Engineer: Which surface of the target does the binder cover?

Analyst: The target is an HTH luxR-type domain-containing protein from Streptosporangiaceae. The binder, a nanobody, covers a largely hydrophobic helical patch edged with charged residues, plus a neighbouring proline-rich loop. All structures and binding effects here are computed predictions, not measurements.

Engineer: The target sequence is: MTREDAVLAEPAVLSIPKLTEPAEYKMTPREMAVLTLLDEGLTAYAISRRLGIKEATVIKHKENIYRKLAVHDRVTALRKARHLGLLPPFTHENDAPRGPSTPVG

The starting nanobody, numbered sequentially, is: EVQLVESGGGLVQAGGSLGLSCSASGLTVSGGYNGWYRQAPGKQREFVARIIFEGITSYADTVKGRFTISRDNAKNTVYLQMNSLKPEDTAVYYCSSFQPGGREYWGQGTLVTVSS

Here is the predicted structure of the unmutated complex.
């Protein structure tokens, strides 16, 4: 097993926070808020109004998020974030029922 | 063990108000996503409200202006204040909690019935 695979056997009692790895991706709380609002379908302008910050600042957060996730657009960013467990598996944009299979349903 | 316990559901007349509570144990509500969803008989579950990082709230269009989500970190509890209730608001209401890197947890639901 390589060190990359070994992952730190950091505290075996590791609760979820260290395994979540927002810190591994260096995601700040503000970046997590922006990511979540992107997942809700808001534009950078709408996010800026919601957070009470300048739109340019939101765009900078988006750039940082995309760089940290190694992606180049919103769709892939959200898909990867959900895969990594940074976003919940069900969001309001999934209006299908909680199905036993794909969340479409 | 993580538990989410909804309370406050019941029968209320149209135009009335009702407050729901979601008490959490085994997780801390302040560090993640907390939400309310509802499911009417024969319909798909739908989003109602969510409170996320830094206290940012979001609402479904059908409840904006009438419902308010809030969170009391000291009591580890999430609330949904529902005003100006309509028969269309009749549903089982579920609270949810998700922290990044963790699981999404759901309560068992509380029934809200709005009659005319």
């Amino acid at each position: 097993m390589t060190r990359e695979d070994a992952v730190l056997a950091e505290p075996a009692v590791l609760s979820i926070p260290k395994l979540t790895e927002p810190a591994e991706y260096k995601m700040t709380p503000r970046e997590m808020a922006v990511l979540t609002l992107l997942d809700e379908g808001l534009t950078a302008y709408a996010i800026s109004r919601r957070l009470g910050i300048k739109e340019a600042t939101v765009i900078k957060h988006k750039e940082n998020i995309y760089r940290k996730l190694a992606v180049h657009d919103r769709v892939t960013a959200l898909r990867k974030a959900r895969h990594l467990g940074l976003l919940p598996p069900f969001t309001h944009e999934n209006d299908a029922p909680r199905g036993p299979s794909t969340p479409v349903g | 063990e993580v538990q989410l316990v909804e309370s406050g559901g019941g029968l209320v007349q149209a135009g009335g108000s009702l407050g729901l509570s979601c008490s959490a144990s085994g997780l801390t509500v302040s560090g993640g996503y907390n939400g309310w969803y509802r499911q009417a008989p024969g319909k798909q579950r739908e989003f109602v409200a969510r409170i996320i990082f830094e206290g940012i709230t979001s609402y479904a269009d059908t409840v904006k202006g009438r419902f308010t989500i809030s969170r009391d970190n000291a009591k580890n509890t999430v609330y949904l204040q529902m005003n100006s209730l309509k028969p269309e608001d009749t549903a089982v209401y579920y609270c949810s909690s998700f922290q990044p890197g963790g699981r999404e947890y759901w309560g068992q639901g509380t029934l809200v019935t709005v009659s005319s």

Each candidate is compared with the parent sequence, the best design so far. What does Ile52Ala in CDR2 do?

Analyst: It is predicted to bind better and becomes the parent sequence. Ile52 rests against target Thr36, which alanine only grazes. The binder shifts, and its Glu54 and Ile56 gain contact with target Ala33, so the smaller side chain may let CDR2 settle closer.

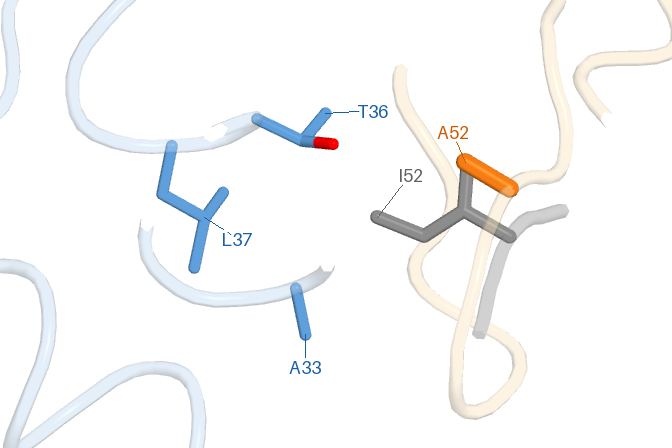
Ile52Ala beside target Ala33, Thr36 and Leu37, with the old side chain gray, the new one orange and the target's residues blue. Dashes in these pictures mark polar contacts in a single prediction; a bond that most other predictions lack is treated as absent in the text.

Engineer: And Tyr33Met, in CDR1?

Analyst: Predicted affinity is lower. Tyrosine lies against target Thr36 and Pro88 and hydrogen-bonds to Thr36 and the Leu86 backbone. Methionine keeps only the Pro88 contact, and the binder shifts. A flexible chain seems a poor substitute for the ring.

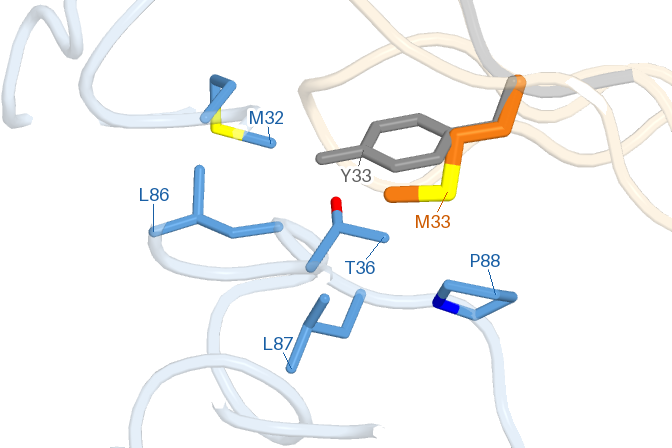
Tyr33Met near target Thr36, Leu86 and Pro88, with the old binder superimposed on the new pose.

Engineer: What about Ile56His in CDR2?

Analyst: It is predicted to bind far worse. Isoleucine sits among target Ala33, Leu37 and Leu51, whereas histidine yields no reliable binding mode. A polar ring probably suits this greasy patch badly.

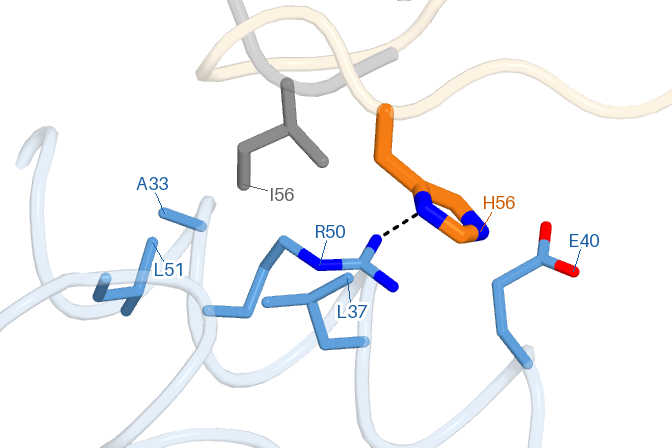
Ile56His near target Ala33, Leu37 and Leu51.

Engineer: How does Phe98Tyr in CDR3 fare?

Analyst: The swap is predicted to be helpful and is carried forward. The ring still lies along target Leu87, Pro88 and Pro89, and now also meets Gly85 and hydrogen-bonds to the backbone of Gly85 and Leu87. The added hydroxyl apparently satisfies exposed backbone groups without sacrificing packing.

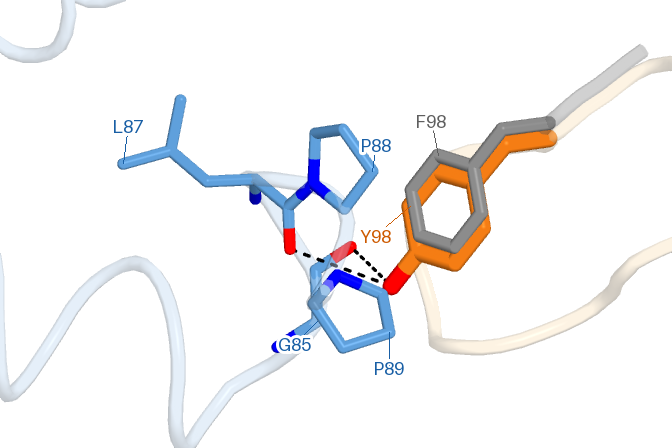
Phe98Tyr beside target Gly85, Leu87, Pro88 and Pro89.

Engineer: What happens with Phe53Ile in CDR2?

Analyst: Predicted affinity is much lower. Phenylalanine covers target Met32 and Ala33, and with isoleucine the complex becomes uncertain. Both are hydrophobic, so the ring's reach or flat shape probably matters.

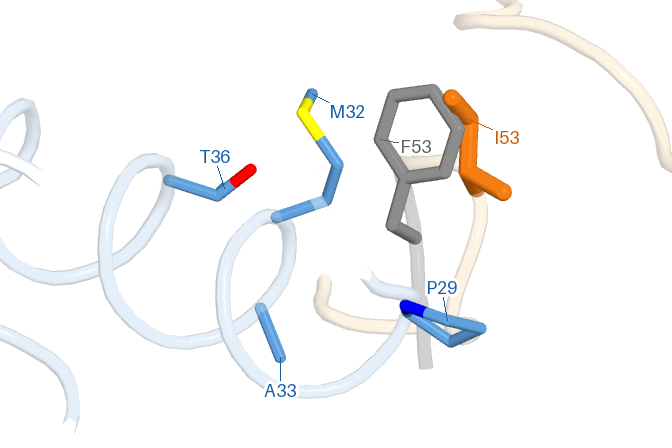
Phe53Ile near target Met32 and Ala33.

Engineer: And Tyr33Ile?

Analyst: That candidate is predicted to bind much worse. Isoleucine touches target Pro88 but loses Thr36 and the hydrogen bonds, and binder Pro100 comes away from target Leu86. The short, branched chain seems unable to span helix and loop as tyrosine does.

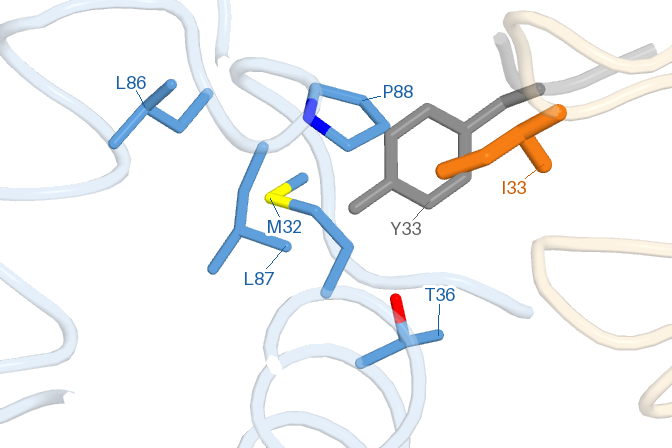
Tyr33Ile near target Thr36, Leu86 and Pro88.

Engineer: What about Gly101Trp together with Gly102Met in CDR3?

Analyst: The pair is predicted to be harmful. Tryptophan adds packing around target Pro22, Tyr25 and Leu84 and keeps the backbone hydrogen bond to Gly85, but loses the one to Thr20. Methionine, like glycine, only brushes target Leu19, and binder Pro100 leaves target Pro22. The loop may need glycine's flexibility, though neither swap can be blamed individually.

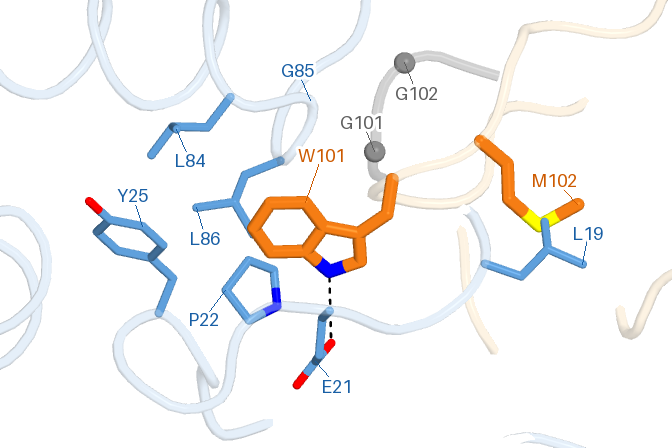
Gly101Trp and Gly102Met near target Leu19, Pro22, Tyr25, Leu84 and Gly85.

Engineer: How does Tyr33Phe compare?

Analyst: It is predicted to be harmless, with no clear gain, so tyrosine stays. Phenylalanine gives up the hydrogen bonds but keeps target Thr36 and Pro88 and adds Met32 and Leu87. Given the methionine and isoleucine results, the ring appears to matter more than the hydroxyl.

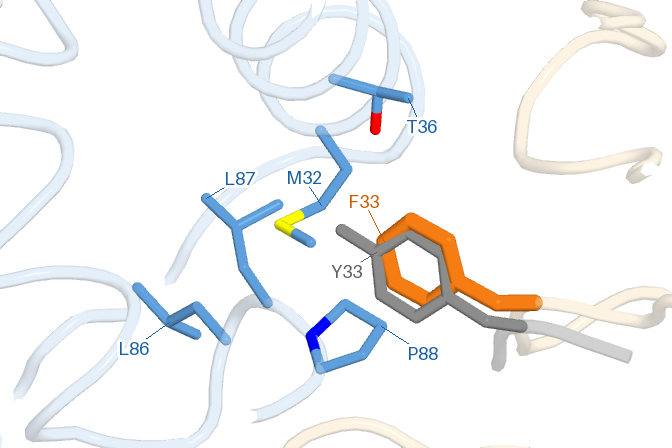
Tyr33Phe among target Met32, Thr36, Leu87 and Pro88.

Engineer: And Arg50Gly in the binder's CDR2?

Analyst: Predicted affinity falls sharply. Arginine forms a salt bridge with target Glu40, and glycine leaves no dependable docking arrangement. The charge pair probably anchors the binder, although glycine could also loosen its strand.

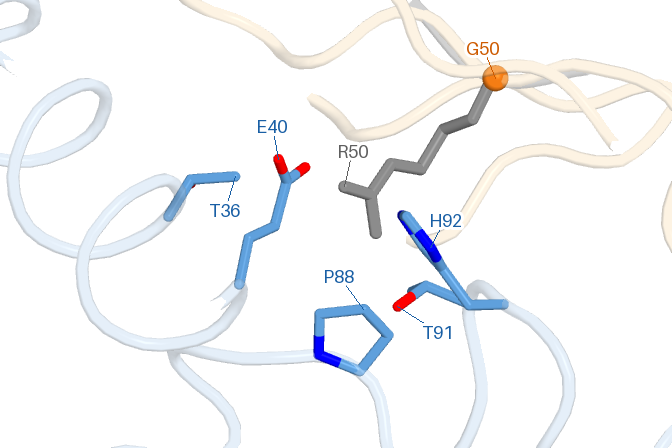
Arg50Gly near target Thr36 and Glu40, with the variant superimposed on the earlier pose.

Engineer: What does Gln99Arg in CDR3 do?

Analyst: Predicted affinity is about the same, so the parent sequence stands. Neither side chain touches the target consistently, which may explain the tolerance, though binder Tyr33 picks up target Leu87.

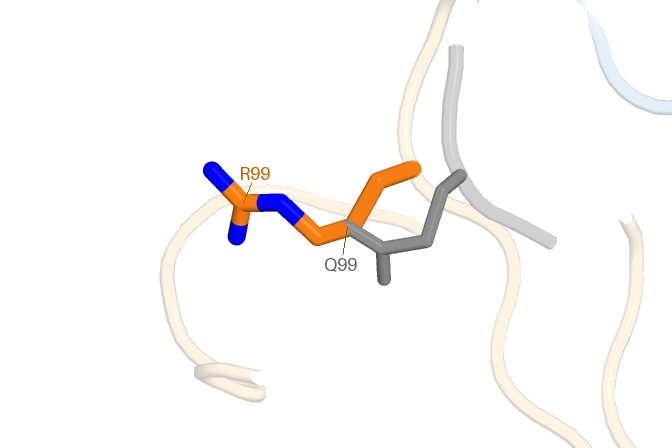
Gln99Arg, with no target residue close enough to be drawn.

Engineer: And its neighbour, with Pro100Tyr?

Analyst: This is predicted to be very harmful. Proline nestles against target Pro22 and Leu86. Tyrosine keeps Pro22 and reaches Glu21 but loses Leu86. Proline's compact ring may both fit better and hold CDR3 in shape.

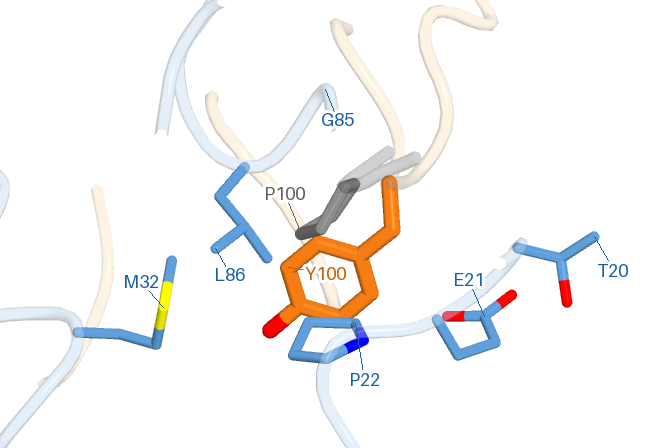
Pro100Tyr near target Glu21, Pro22 and Leu86.

Engineer: What about Phe53Leu with Ile56Met?

Analyst: The candidate is predicted to bind far worse. The original residues together cover target Met32, Ala33, Thr36 and Leu37, while the replacements give no trustworthy placement. Hydrophobicity alone seems insufficient on this helix, but the swaps' effects cannot be separated.

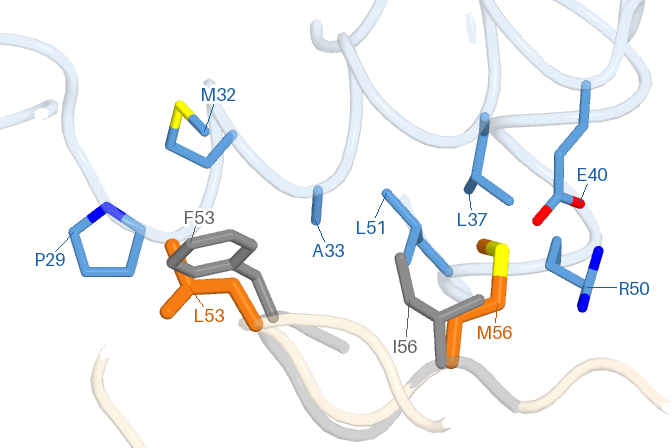
Phe53Leu and Ile56Met near target Met32, Ala33 and Leu37, with the variant superimposed on the earlier pose.

Engineer: How does Tyr33Leu fare?

Analyst: Predicted affinity is far lower. Tyrosine's bridge from target Thr36 to Pro88 gives way to an uncertain complex. This again suggests that an aliphatic chain cannot replace the flat ring.

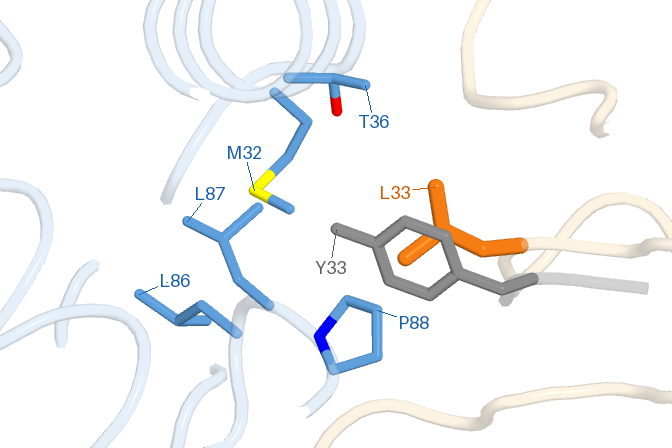
Tyr33Leu near target Thr36, Leu86 and Pro88.

Engineer: And Tyr98Arg?

Analyst: It is predicted to bind much worse. Arginine still hydrogen-bonds to the backbone of target Gly85 and Leu87, but loses tyrosine's packing along the loop through Pro89. Binder Gly101 also loses its bond to target Thr20. Hydrogen bonds here seem to pay only when a ring covers the loop.

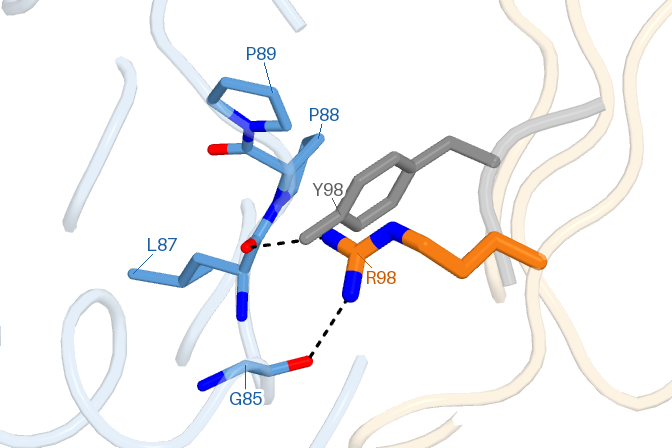
Tyr98Arg beside target Gly85, Leu87, Pro88 and Pro89.

Engineer: What happens when Tyr33Arg comes with Tyr98Phe?

Analyst: Together they are predicted to be very harmful. Both tyrosines normally flank target Pro88, and without them no convincing complex emerges. Earlier parents carry Phe98, so a charge replacing the ring at 33 is the likelier main cause, though that swap is not isolated.

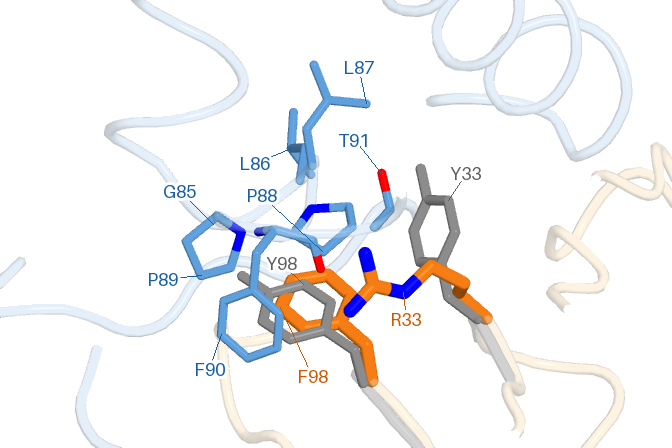
Tyr33Arg and Tyr98Phe near target Gly85, Leu87, Pro88 and Pro89, with the variant superimposed on the earlier pose.

Engineer: And Ala52Arg with Phe53His?

Analyst: Predicted affinity drops steeply. Alanine just reaches target Thr36 and phenylalanine covers Met32 and Ala33, but the new pair cannot be placed reliably. Arginine may crowd the helix, histidine may be too polar, or both.

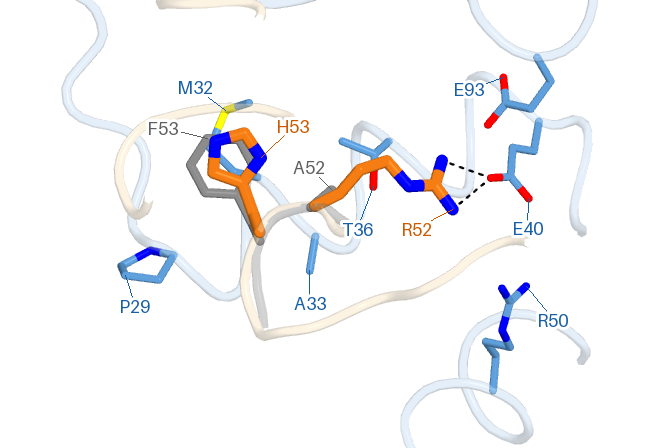
Ala52Arg and Phe53His near target Met32, Ala33 and Thr36.

Engineer: What about Val29Phe in CDR1 with Ser58Lys in CDR2?

Analyst: This candidate is predicted to bind better, and both swaps join the parent sequence. Position 29 makes no lasting target contact either way. At 58, serine's hydrogen bond to target Glu40 gives way to lysine lying against Glu40 and Glu93. Positive charge plausibly suits these acidic neighbours, but no salt bridge appears, and Phe29 could contribute indirectly.

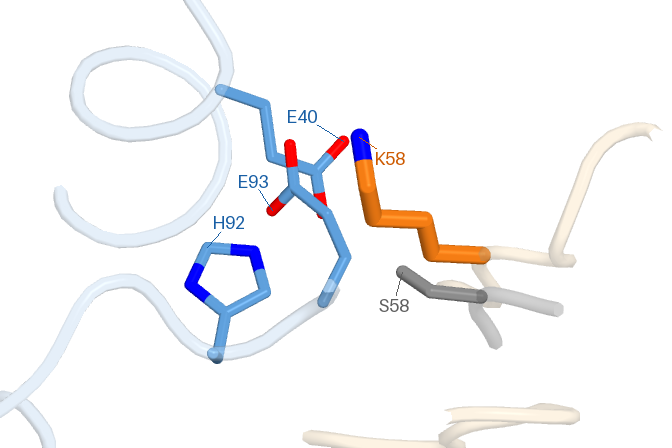
Ser58Lys near target Glu40, His92 and Glu93.

Engineer: And Gln99Arg combined with Glu104Thr in CDR3?

Analyst: Predicted affinity is higher, and both are kept. Arg99 still has no stable target contact. Glu104 lies against target Phe90, whereas threonine only skims Pro89. The binder shifts, its Tyr37 leaving target Pro97 and its Pro100 leaving target Pro22, so the contacts do not explain the gain. Gln99Arg alone is neutral in an earlier parent, which points toward Glu104Thr or the combination.

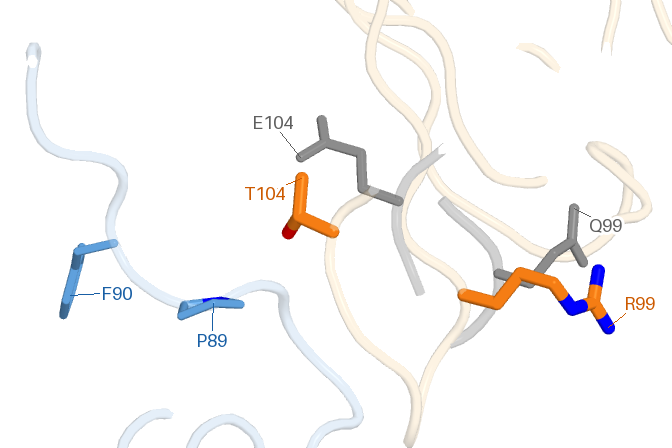
Gln99Arg and Glu104Thr, with target Pro89 and Phe90.

Engineer: Which design comes out best overall?

Analyst: That last candidate, which is predicted to bind far better than the start. It carries Val29Phe, Ile52Ala, Ser58Lys, Phe98Tyr, Gln99Arg and Glu104Thr, and its interface is modelled with confidence.

Its sequence is: EVQLVESGGGLVQAGGSLGLSCSASGLTFSGGYNGWYRQAPGKQREFVARIAFEGITKYADTVKGRFTISRDNAKNTVYLQMNSLKPEDTAVYYCSSYRPGGRTYWGQGTLVTVSS

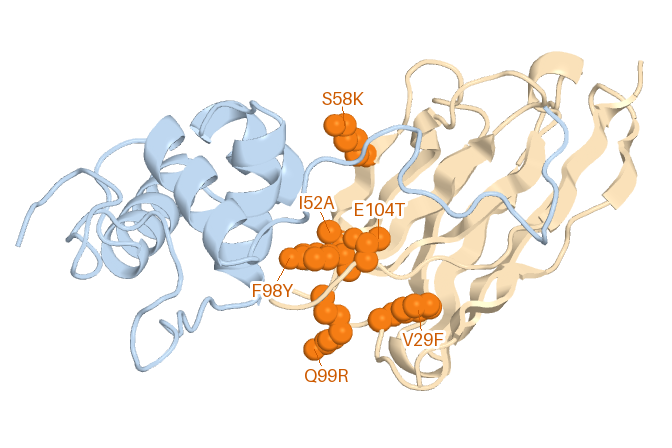
The final complex, with the target pale blue, the binder pale orange and side chains that differ from the start as orange spheres.

Engineer: So what does this target want from a binder?

Analyst: The predictions favor aromatic rings at three binder positions: tyrosine or phenylalanine at 33 between target Thr36 and Pro88, phenylalanine at 53 over target Met32 and Ala33, and tyrosine at 98, both packing and hydrogen-bonding along the target loop from Gly85 to Pro89. They also favor a small residue at 52, isoleucine at 56 against target Leu37, and proline at 100 beside target Leu86.

At the edges, the modelled interface pairs binder Arg50 with target Glu40 and binder Glu54 with target Arg30, the latter never varied. Phe29 with Lys58, and Arg99 with Thr104, are favored only as pairs.

The predictions argue against trading those rings for aliphatic or charged side chains, putting histidine on the hydrophobic helix patch, removing the binder's Arg50, or adding bulk to the CDR3 tip at 100 to 102, even where it makes new contacts.